How can an antibody grip a surface where greasy side chains lie right beside charged ones? The site on this carrier domain-containing protein from Actinomycetes mixes leucines and prolines with arginines and acids, across helices and loops. A binder has to cover the nonpolar parts while compensating any polar group it takes away from water. All structures and outcomes here are model predictions, not experimental measurements.

The target sequence is: MNESIVQTLSRLWEEALGEPVTDIDADFFDLGGDSLMALTIATRAIDAGLPMPRSGVLRRSTVRQLAEAVEKPELFEEV

The starting antibody Fv is: VH: EVQLVQSGAEVKKPGESLKISCKGSGYTFTKYYIGWVRQMPGKGLEWMGDIDLQFSVTTYSEKFKVQVTISADKSISTAYLQWSSLKASDTAMYYCARSPAGDSGDLFQALDYWGQGTLVTVSS VL: DIVMTQTPLSLSVTPGQPASISCRSSQSLDDPFLETNLHWYLQKPGQSPQLLIYKVSNRASGVPDRFSGSGSGTDFTLKISRVEAEDVGVYYCSQFFIDTGTFGQGTKVEIK

Predicted complex (target, then binder):
């Protein structure tokens, strides 16, 4: 379950970055991502049935953090 | 039947506060965004921002993000648009409209149903 | 913000004749992963806007097949194959690229 979400998000990360994701704790922006890619990943994740806001990757910028927030949506509500 | 019903017309003075409402029915309210669109007299449509009702997350157009507050009360299926201090230039028609969130596929981010509009008149 | 520019701003059409409205974006709306969120709305006199075409070319429910949309990149077109009296109003294109939306300035369609 959690691994399926991690697997999907890792694929989206890899497709956007052009490189394999070897560390699900690495920050998307540290890996060379930008805000447009982040918004695109969130939109693709939503379309694939992963519940998150459009700003999901901006709010939770690692695969692990985002996967956790998908399962515990209250994590998106933090200030 | 999907409906978005907005609160009635308002006549206000500059400096007053205002909160207008948009009540959704006939669908699962939390599966949609509610967006707000301004139309100044004789002018076109301007997207102001929206709220993701599943996550209570708001997004604003840069033009409007310090001028208004978007909020919702999920328990009564109602979204709100709020000003703390109205200006004469806020005189306009305000529409709410819904957009499917997440899992709606083809209609994602389209404004598929619209409220009837709330006319706000701010005059000194 | 992405600026959407419509041409013409006003269009007077003989009933039964075709009409074409152009919508141009200030940057490409293409994305390698996402369908293009370019939509068309019609606001008939005295009414709220209504969704006409979504994602470039898909007609919304109840929209007659005389309405069609096309385009890619920065250039999009709404066509009405035969304008009818009920088609009078203001047509708006919109984009929703990523997390914010903008509308074109509108095209007023009248019958002459």
């Amino acid at each position: 379950m959690n691994e399926s979400i991690v697997q999907t998000l890792s694929r989206l990360w890899e497709e956007a970055l052009g490189e394999p994701v070897t560390d699900i704790d690495a920050d998307f922006f540290d890996l060379g991502g930008d805000s447009l890619m982040a918004l695109t990943i969130a939109t693709r994740a939503i379309d694939a049935g992963l519940p998150m806001p459009r700003s999901g990757v901006l709010r939770r910028s690692t695969v692990r953090q985002l996967a956790e927030a998908v399962e515990k949506p209250e994590l998106f509500e933090e200030v | 039947e999907v409906q978005l019903v907005q609160s009635g017309a308002e006549v206000k003075k500059p400096g007053e506060s205002l909160k207008i409402s948009c009540k959704g029915s006939g669908y699962t309210f939390t599966k949609y965004y509610i967006g707000w669109v301004r139309q100044m007299p004789g002018k076109g449509l301007e997207w102001m921002g929206d709220i993701d009702l599943q996550f209570s997350v708001t997004t604003y157009s840069e033009k409007f993000k310090v001028q208004v507050t978007i909020s919702a009360d999920k328990s009564i299926s109602t979204a709100y648009l709020q000003w703390s201090s109205l200006k004469a230039s806020d005189t306009a028609m305000y529409y709410c409209a819904r957009s499917p969130a997440g899992d709606s596929g083809d209609l994602f981010q389209a404004l598929d149903y619209w409220g009837q509009g709330t006319l706000v008149t701010v005059s000194s | 913000d992405i600026v959407m520019t419509q041409t013409p701003l006003s269009l007077s059409v003989t009933p039964g004749q075709p009409a074409s409205i152009s919508c141009r974006s200030s940057q490409s709306l293409d994305d390698p992963f996402l369908e293009t969120n370019l939509h068309w709305y019609l606001q008939k006199p005295g009414q709220s806007p209504q969704l006409l075409i979504y994602k470039v070319s898909n007609r919304a429910s109840g929209v007659p097949d005389r309405f069609s949309g096309s385009g890619s990149g920065t250039d999009f077109t709404l066509k009405i194959s035969r304008v009818e009296a009920e088609d009078v109003g203001v047509y708006y294109c919109s984009q929703f690229f990523i997390d914010t939306g903008t509308f074109g300035q509108g095209t007023k369609v009248e019958i002459k």

Numbering is sequential along each chain and follows no antibody scheme. Binder residues are marked VH or VL, and unmarked numbered residues belong to the target. Each candidate is built on, and compared with, the working design, meaning the best so far.

What does VH Phe55→Leu do? The phenylalanine, in CDR-H2, rests against a nonpolar patch of Pro51, Met52, Pro53, Pro73 and Phe76. The replacement is predicted to destabilize the complex and is dropped. The candidate cannot be placed reliably, but leucine may be too small to cover that patch.

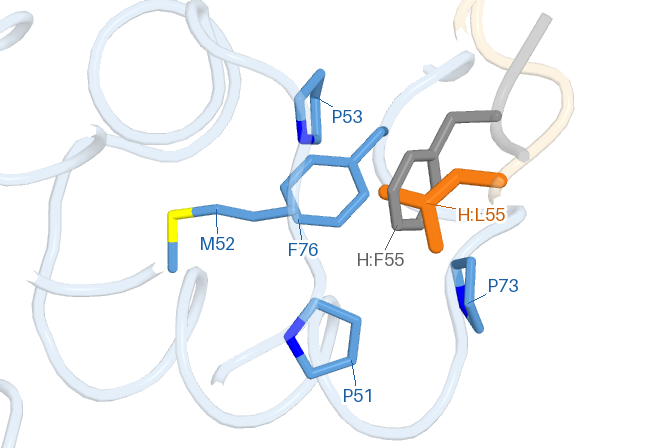
VH Phe55→Leu beside Pro51, Met52, Pro53, Pro73 and Phe76, with the old side chain gray, the new one orange and target residues blue. Dashes in these pictures mark polar contacts in a single prediction; the text follows the consensus of the predictions, so the two can differ.

What about VH Gly105→Glu with VL Phe33→Val? The glycine has no lasting target contact, while the phenylalanine lies against Glu15, Thr40 and Arg44. Predicted stability is about the same, and the working design stays. Glutamate finds no steady partner, and valine keeps Thr40 and Arg44, suggesting that reaching Glu15 matters little.

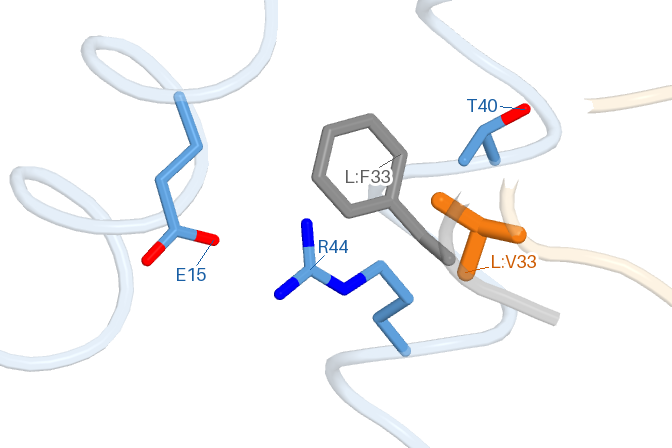
VL Phe33→Val with Glu15, Thr40 and Arg44.

How do VH Asp50→Tyr and VH Gln54→Val fare together? In CDR-H2, the aspartate forms a salt bridge with Arg54 and the glutamine grazes Pro51. By the model, this candidate is less likely to bind, so it is set aside. Its pose is uncertain. Losing the charge pair is a plausible cause, though neither replacement is isolated.

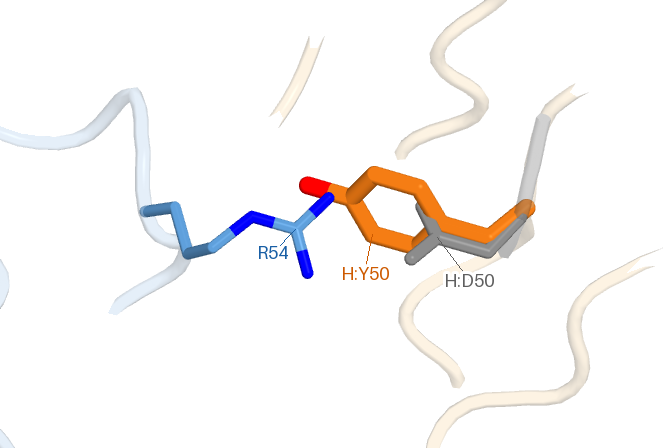
VH Asp50→Tyr near Arg54, with the candidate laid onto the earlier pose.

What follows from VH Asp103→Gly? This CDR-H3 aspartate only brushes Ile46. The replacement is predicted to stabilize the complex and enters the working design. Glycine lightly touches Ile46, Asp47 and Gly49. Elsewhere VH Phe108 gains Asp47 and VL Phe33 gains Leu12, while VH Val57 loses Arg59 and VL Leu34 loses Thr43. Removing the side chain may let the loop settle against the helix.

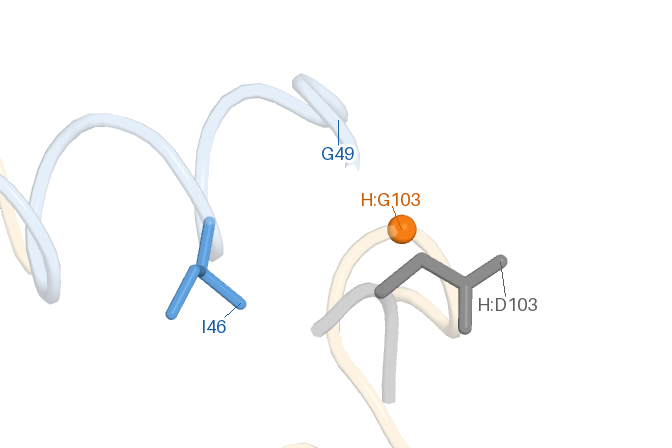
VH Asp103→Gly with Ile46 and Gly49.

What if VH Phe55→Tyr accompanies VH Gly102→Leu? The ring covers Pro51, Met52, Pro53 and Phe76, and the glycine just reaches Ile46. The model makes binding far less likely, and neither is kept. Without a dependable pose, the effects of the hydroxyl and the bulkier loop cannot be traced.

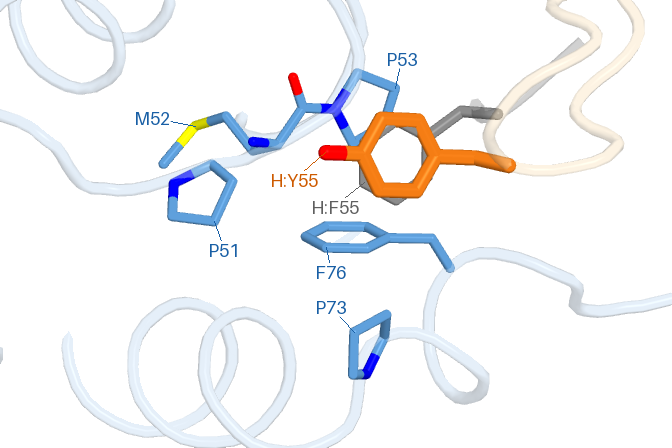
VH Phe55→Tyr with Pro51, Met52, Pro53, Pro73 and Phe76.

How does VL Phe97→Ile fare? This CDR-L3 phenylalanine has no steady hold on the target. The replacement is predicted to stabilize the complex greatly and is carried forward. The pose shifts, and isoleucine meets Ser35 and Leu36. VH Tyr33 gains a hydrogen bond to the Arg54 backbone and VH Val57 reaches Arg59 and Phe76, while VH Thr59 loses its bond to Arg54 and VH Phe108 leaves Ile46 and Asp47. The compact, branched side chain probably seats the whole Fv better.

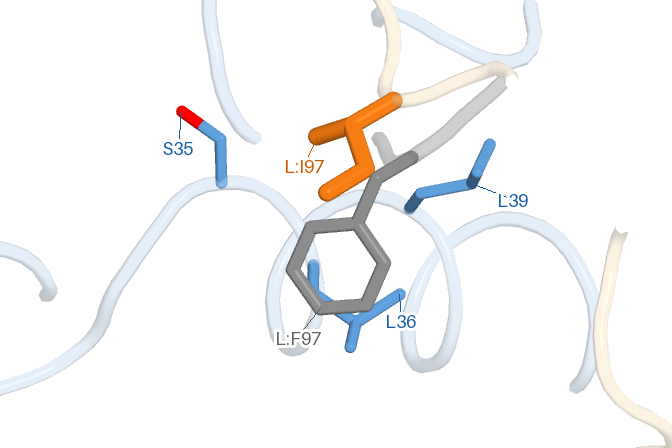
VL Phe97→Ile with Ser35, Leu36 and Leu39, the old binder laid onto the new pose.

What about VL Phe33→Arg with VL Ile97→Tyr? The phenylalanine contacts Glu15, Thr40 and Arg44, and the isoleucine Ser35 and Leu36. Strong destabilization is predicted, so the pair is dropped. In a shifted pose, arginine keeps only Thr40, tyrosine skims Leu36, and CDR-H3 loses contacts. Either repulsion from Arg44 or the return of a ring at VL 97 could contribute.

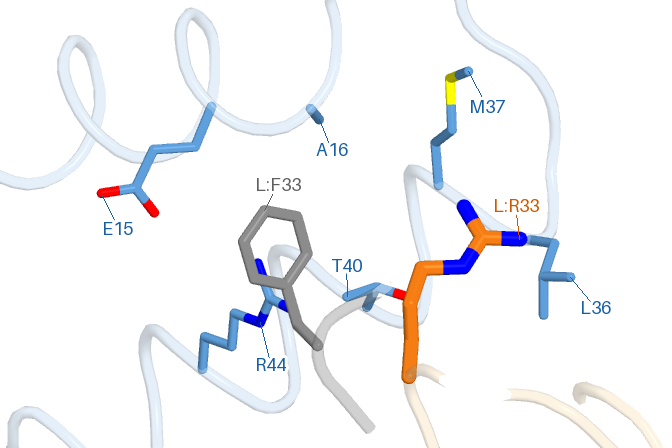
VL Phe33→Arg with Glu15, Ala16, Leu36, Met37, Thr40 and Arg44.

What does VH Gly103→Tyr do? The glycine sits lightly against Thr43, Ile46 and Asp47. This candidate is far less likely to bind, by the model, and glycine stays. Tyrosine merely brushes Ile46, and hydrogen bonds from VH Ser104 to Asp47 and VH Ser99 to Arg54 disappear. Bulk here seems to unseat the loop.

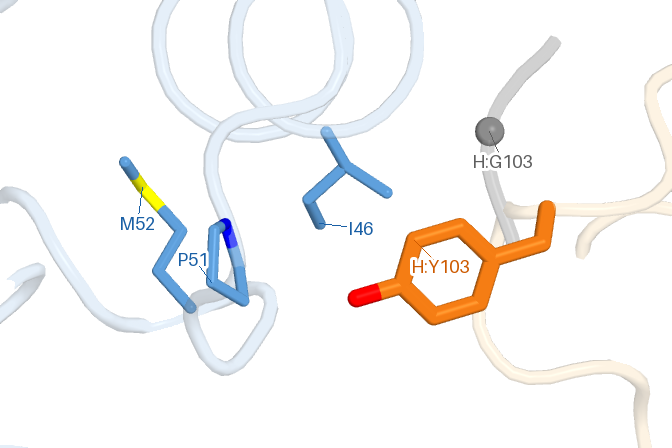
VH Gly103→Tyr with Ile46, Pro51 and Met52, the old binder laid onto the new pose.

What happens with VH Phe55→Trp? Phenylalanine spans the proline-rich patch, including Met52 and Phe76. The replacement is predicted to destabilize the complex severely and is discarded. Tryptophan keeps those partners and adds a hydrogen bond to the Met52 backbone, so its own contacts do not explain the result. Changes as distant as VL Ile98, which leaves Ala38, hint that the larger ring disturbs the fit.

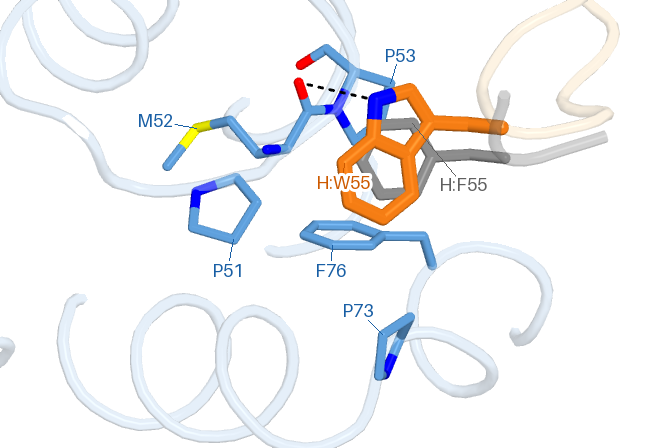
VH Phe55→Trp with Pro51, Met52, Pro53, Pro73 and Phe76.

How do VH Ser104→Glu and VL Ile98→Val fare? The serine hydrogen-bonds to Asp47 through backbone and side chain, and the isoleucine nestles among Ala38, Leu39, Arg54, Ser55 and Leu58. Binding becomes much less likely in the model, and both are dropped. Glutamate holds no steady contact, and valine only grazes Leu36 and Leu39. An acid near Asp47 and a shortened hydrophobic side chain may each be costly.

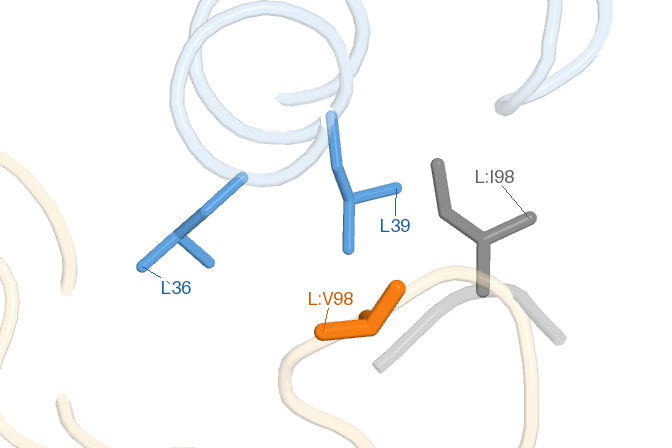
VL Ile98→Val with Leu36 and Leu39, the old binder laid onto the new pose.

What follows from VH Gln109→Tyr? This CDR-H3 glutamine leans on Leu39 and Arg54. Predicted stability is essentially unchanged, and glutamine remains. Tyrosine keeps both partners and hydrogen-bonds to Thr43, but VH Phe108 loses Leu39, perhaps cancelling the gain.

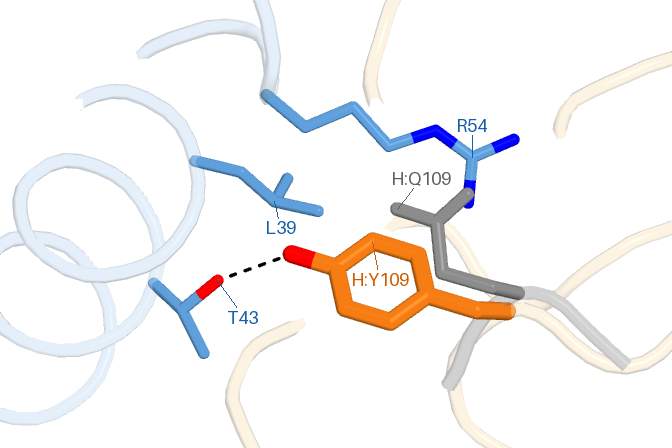
VH Gln109→Tyr with Leu39, Thr43 and Arg54.

What does VH Phe55→Tyr do alone? The original ring touches Pro51, Met52, Pro53, Pro73 and Phe76. A large destabilization is predicted, so phenylalanine stays. Tyrosine bonds to the Met52 backbone but loses Phe76, while CDR-L3 loses contacts with Ser35 and Ala38. Accommodating the hydroxyl apparently costs more than its bond returns.

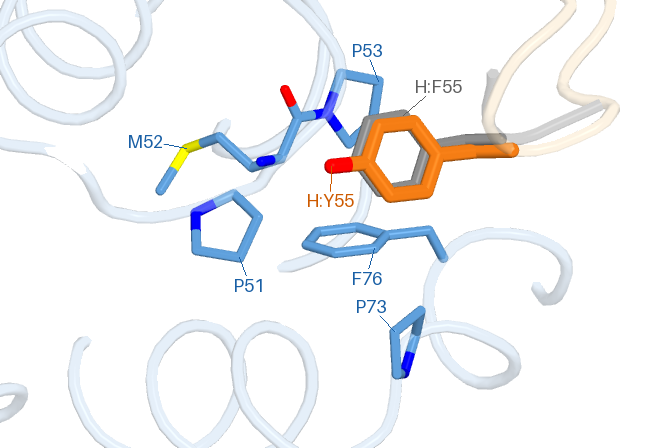
VH Phe55→Tyr among Pro51, Met52, Pro53, Pro73 and Phe76.

What if VH Thr58→Val accompanies VL Phe96→Leu? The threonine's backbone hydrogen-bonds to Arg59, and the phenylalanine skims Leu39 and Arg54. By the model, this candidate is more likely to bind, and it becomes the working design. Valine preserves the backbone bond, leucine brushes only Leu39, and VH Phe108 now reaches Arg54. There may be more room around that arginine, but neither replacement can be credited alone.

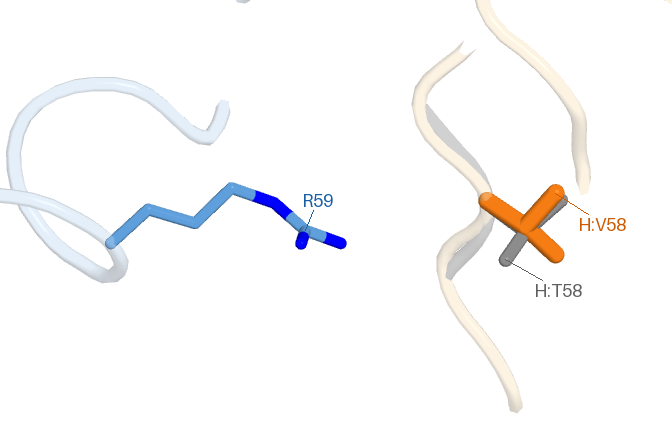
VH Thr58→Val with Arg59.

What about VH Gly103→Val with VH Phe108→Tyr? The glycine grazes Thr43, Ile46 and Asp47, and the ring lies on Leu39, Thr43 and Arg54. The pair is predicted to destabilize the complex and is not kept. Valine presses against Ile46, and tyrosine adds a hydrogen bond to Thr43 but leaves Arg54. A stiffer loop or the lost arginine contact could be responsible.

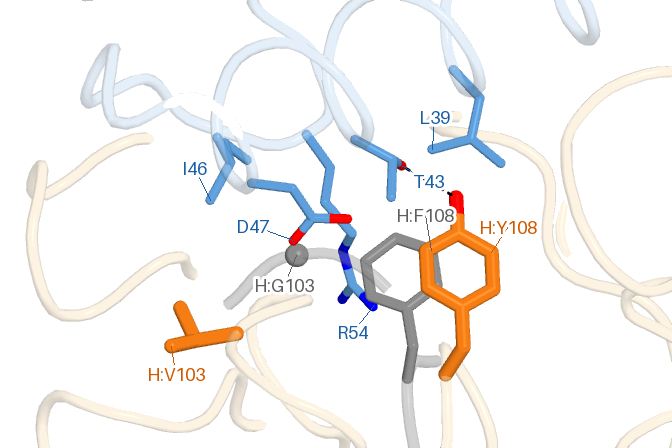
VH Phe108→Tyr and VH Gly103→Val with Leu39, Thr43, Ile46, Asp47 and Arg54.

How does VH Phe55→Gln fare? The ring bridges from Pro51, Met52 and Pro53 to Pro73 and Phe76. The model finds this candidate far less likely to bind, and it is set aside. Glutamine no longer reaches Pro73 or Phe76. A flexible polar amide is probably a poor cover for this nonpolar surface.

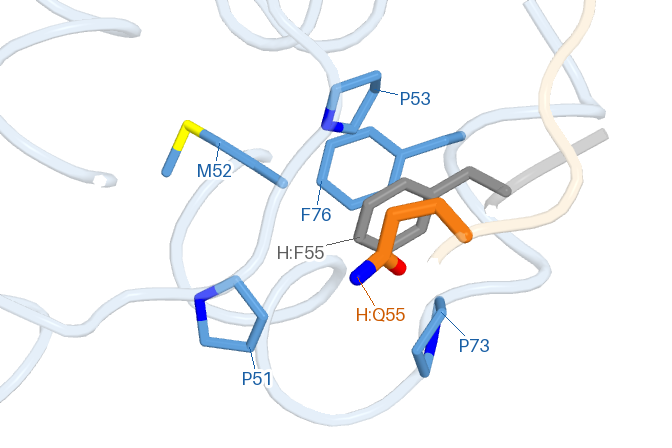
VH Phe55→Gln with Pro51, Met52, Pro53, Pro73 and Phe76.

What happens with VH Asp50→Gln? The aspartate pairs with the positive charge of Arg54. The replacement is predicted to destabilize the complex greatly, so aspartate stays. Glutamine has no lasting contact, and VH Ser99 loses its bond to Arg54, although the VH Gly102 backbone gains one. The salt bridge likely holds the arginine in place for its other partners.

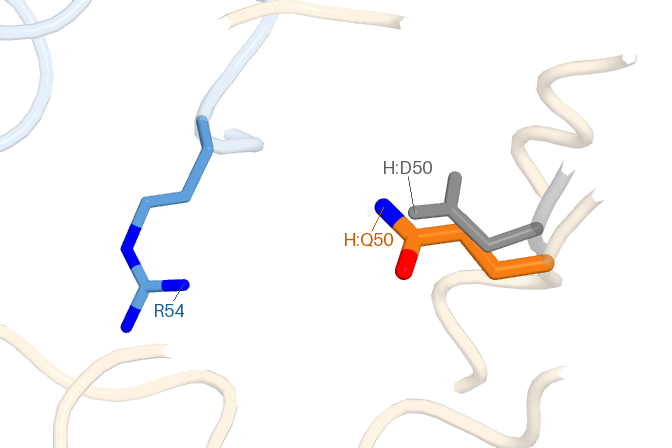
VH Asp50→Gln with Arg54.

What does VH Gln109→Arg do? The glutamine lies against Leu39 and Arg54. Binding is less likely by the model, and the working design stands. Arginine keeps both contacts but brings a positive charge close to Arg54. Since neutral tyrosine is tolerated here, repulsion is a likelier cause than size.

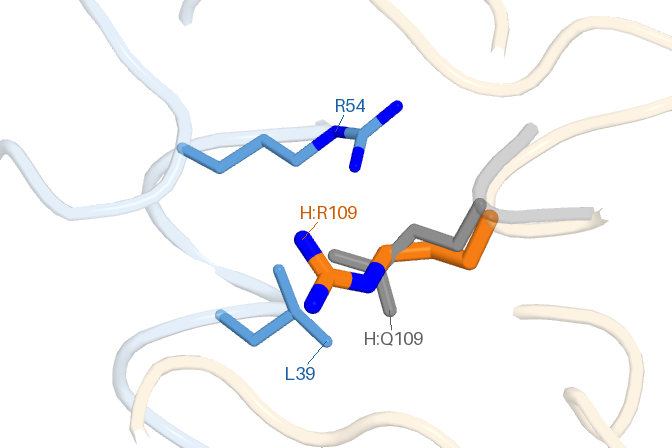
VH Gln109→Arg with Leu39 and Arg54.

Which candidate ranks best overall? It carries VH Thr58→Val, VH Asp103→Gly, VL Phe96→Leu and VL Phe97→Ile. By the model it is far more likely to bind than the starting design, and its interface is predicted with confidence.

Its sequence is: VH: EVQLVQSGAEVKKPGESLKISCKGSGYTFTKYYIGWVRQMPGKGLEWMGDIDLQFSVVTYSEKFKVQVTISADKSISTAYLQWSSLKASDTAMYYCARSPAGGSGDLFQALDYWGQGTLVTVSS VL: DIVMTQTPLSLSVTPGQPASISCRSSQSLDDPFLETNLHWYLQKPGQSPQLLIYKVSNRASGVPDRFSGSGSGTDFTLKISRVEAEDVGVYYCSQLIIDTGTFGQGTKVEIK

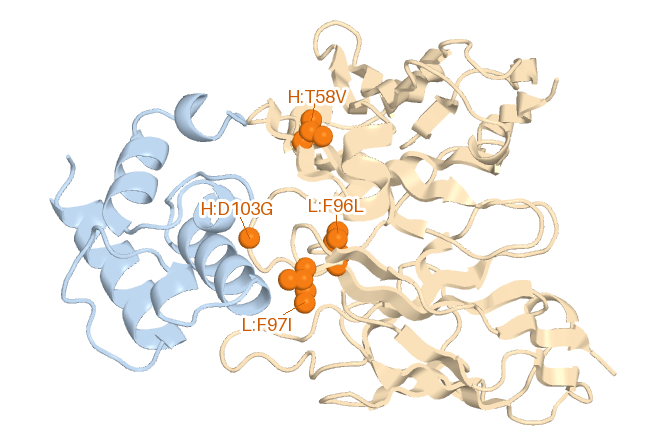
The whole final complex, with the target pale blue, the binder pale orange and side chains that differ from the start as orange spheres.

What, then, does this target want from a binder? The predictions favor an acid at VH 50 to pair with Arg54, supported by hydrogen bonds from VH Tyr33 and VH Ser99 and an uncharged residue at VH 109. On the proline-rich patch they favor phenylalanine at VH 55 over leucine, glutamine, tyrosine and tryptophan. Along the helix from Ser35 to Asp47, they favor isoleucine at VL 97 and glycine at VH 103. VL Ile98, VH Ser104 and VH Phe108 also appear worth keeping, as do VH Val58 and VL Leu96, though that evidence comes only from paired replacements.

The predictions disfavor losing the salt bridge, adding positive charge beside Arg54, and placing bulk at VH 103 or an aromatic ring at VL 97. An extra hydrogen bond from a larger ring brings no predicted benefit at VH 55 or VH 109, suggesting that shape and charge count for more at those positions.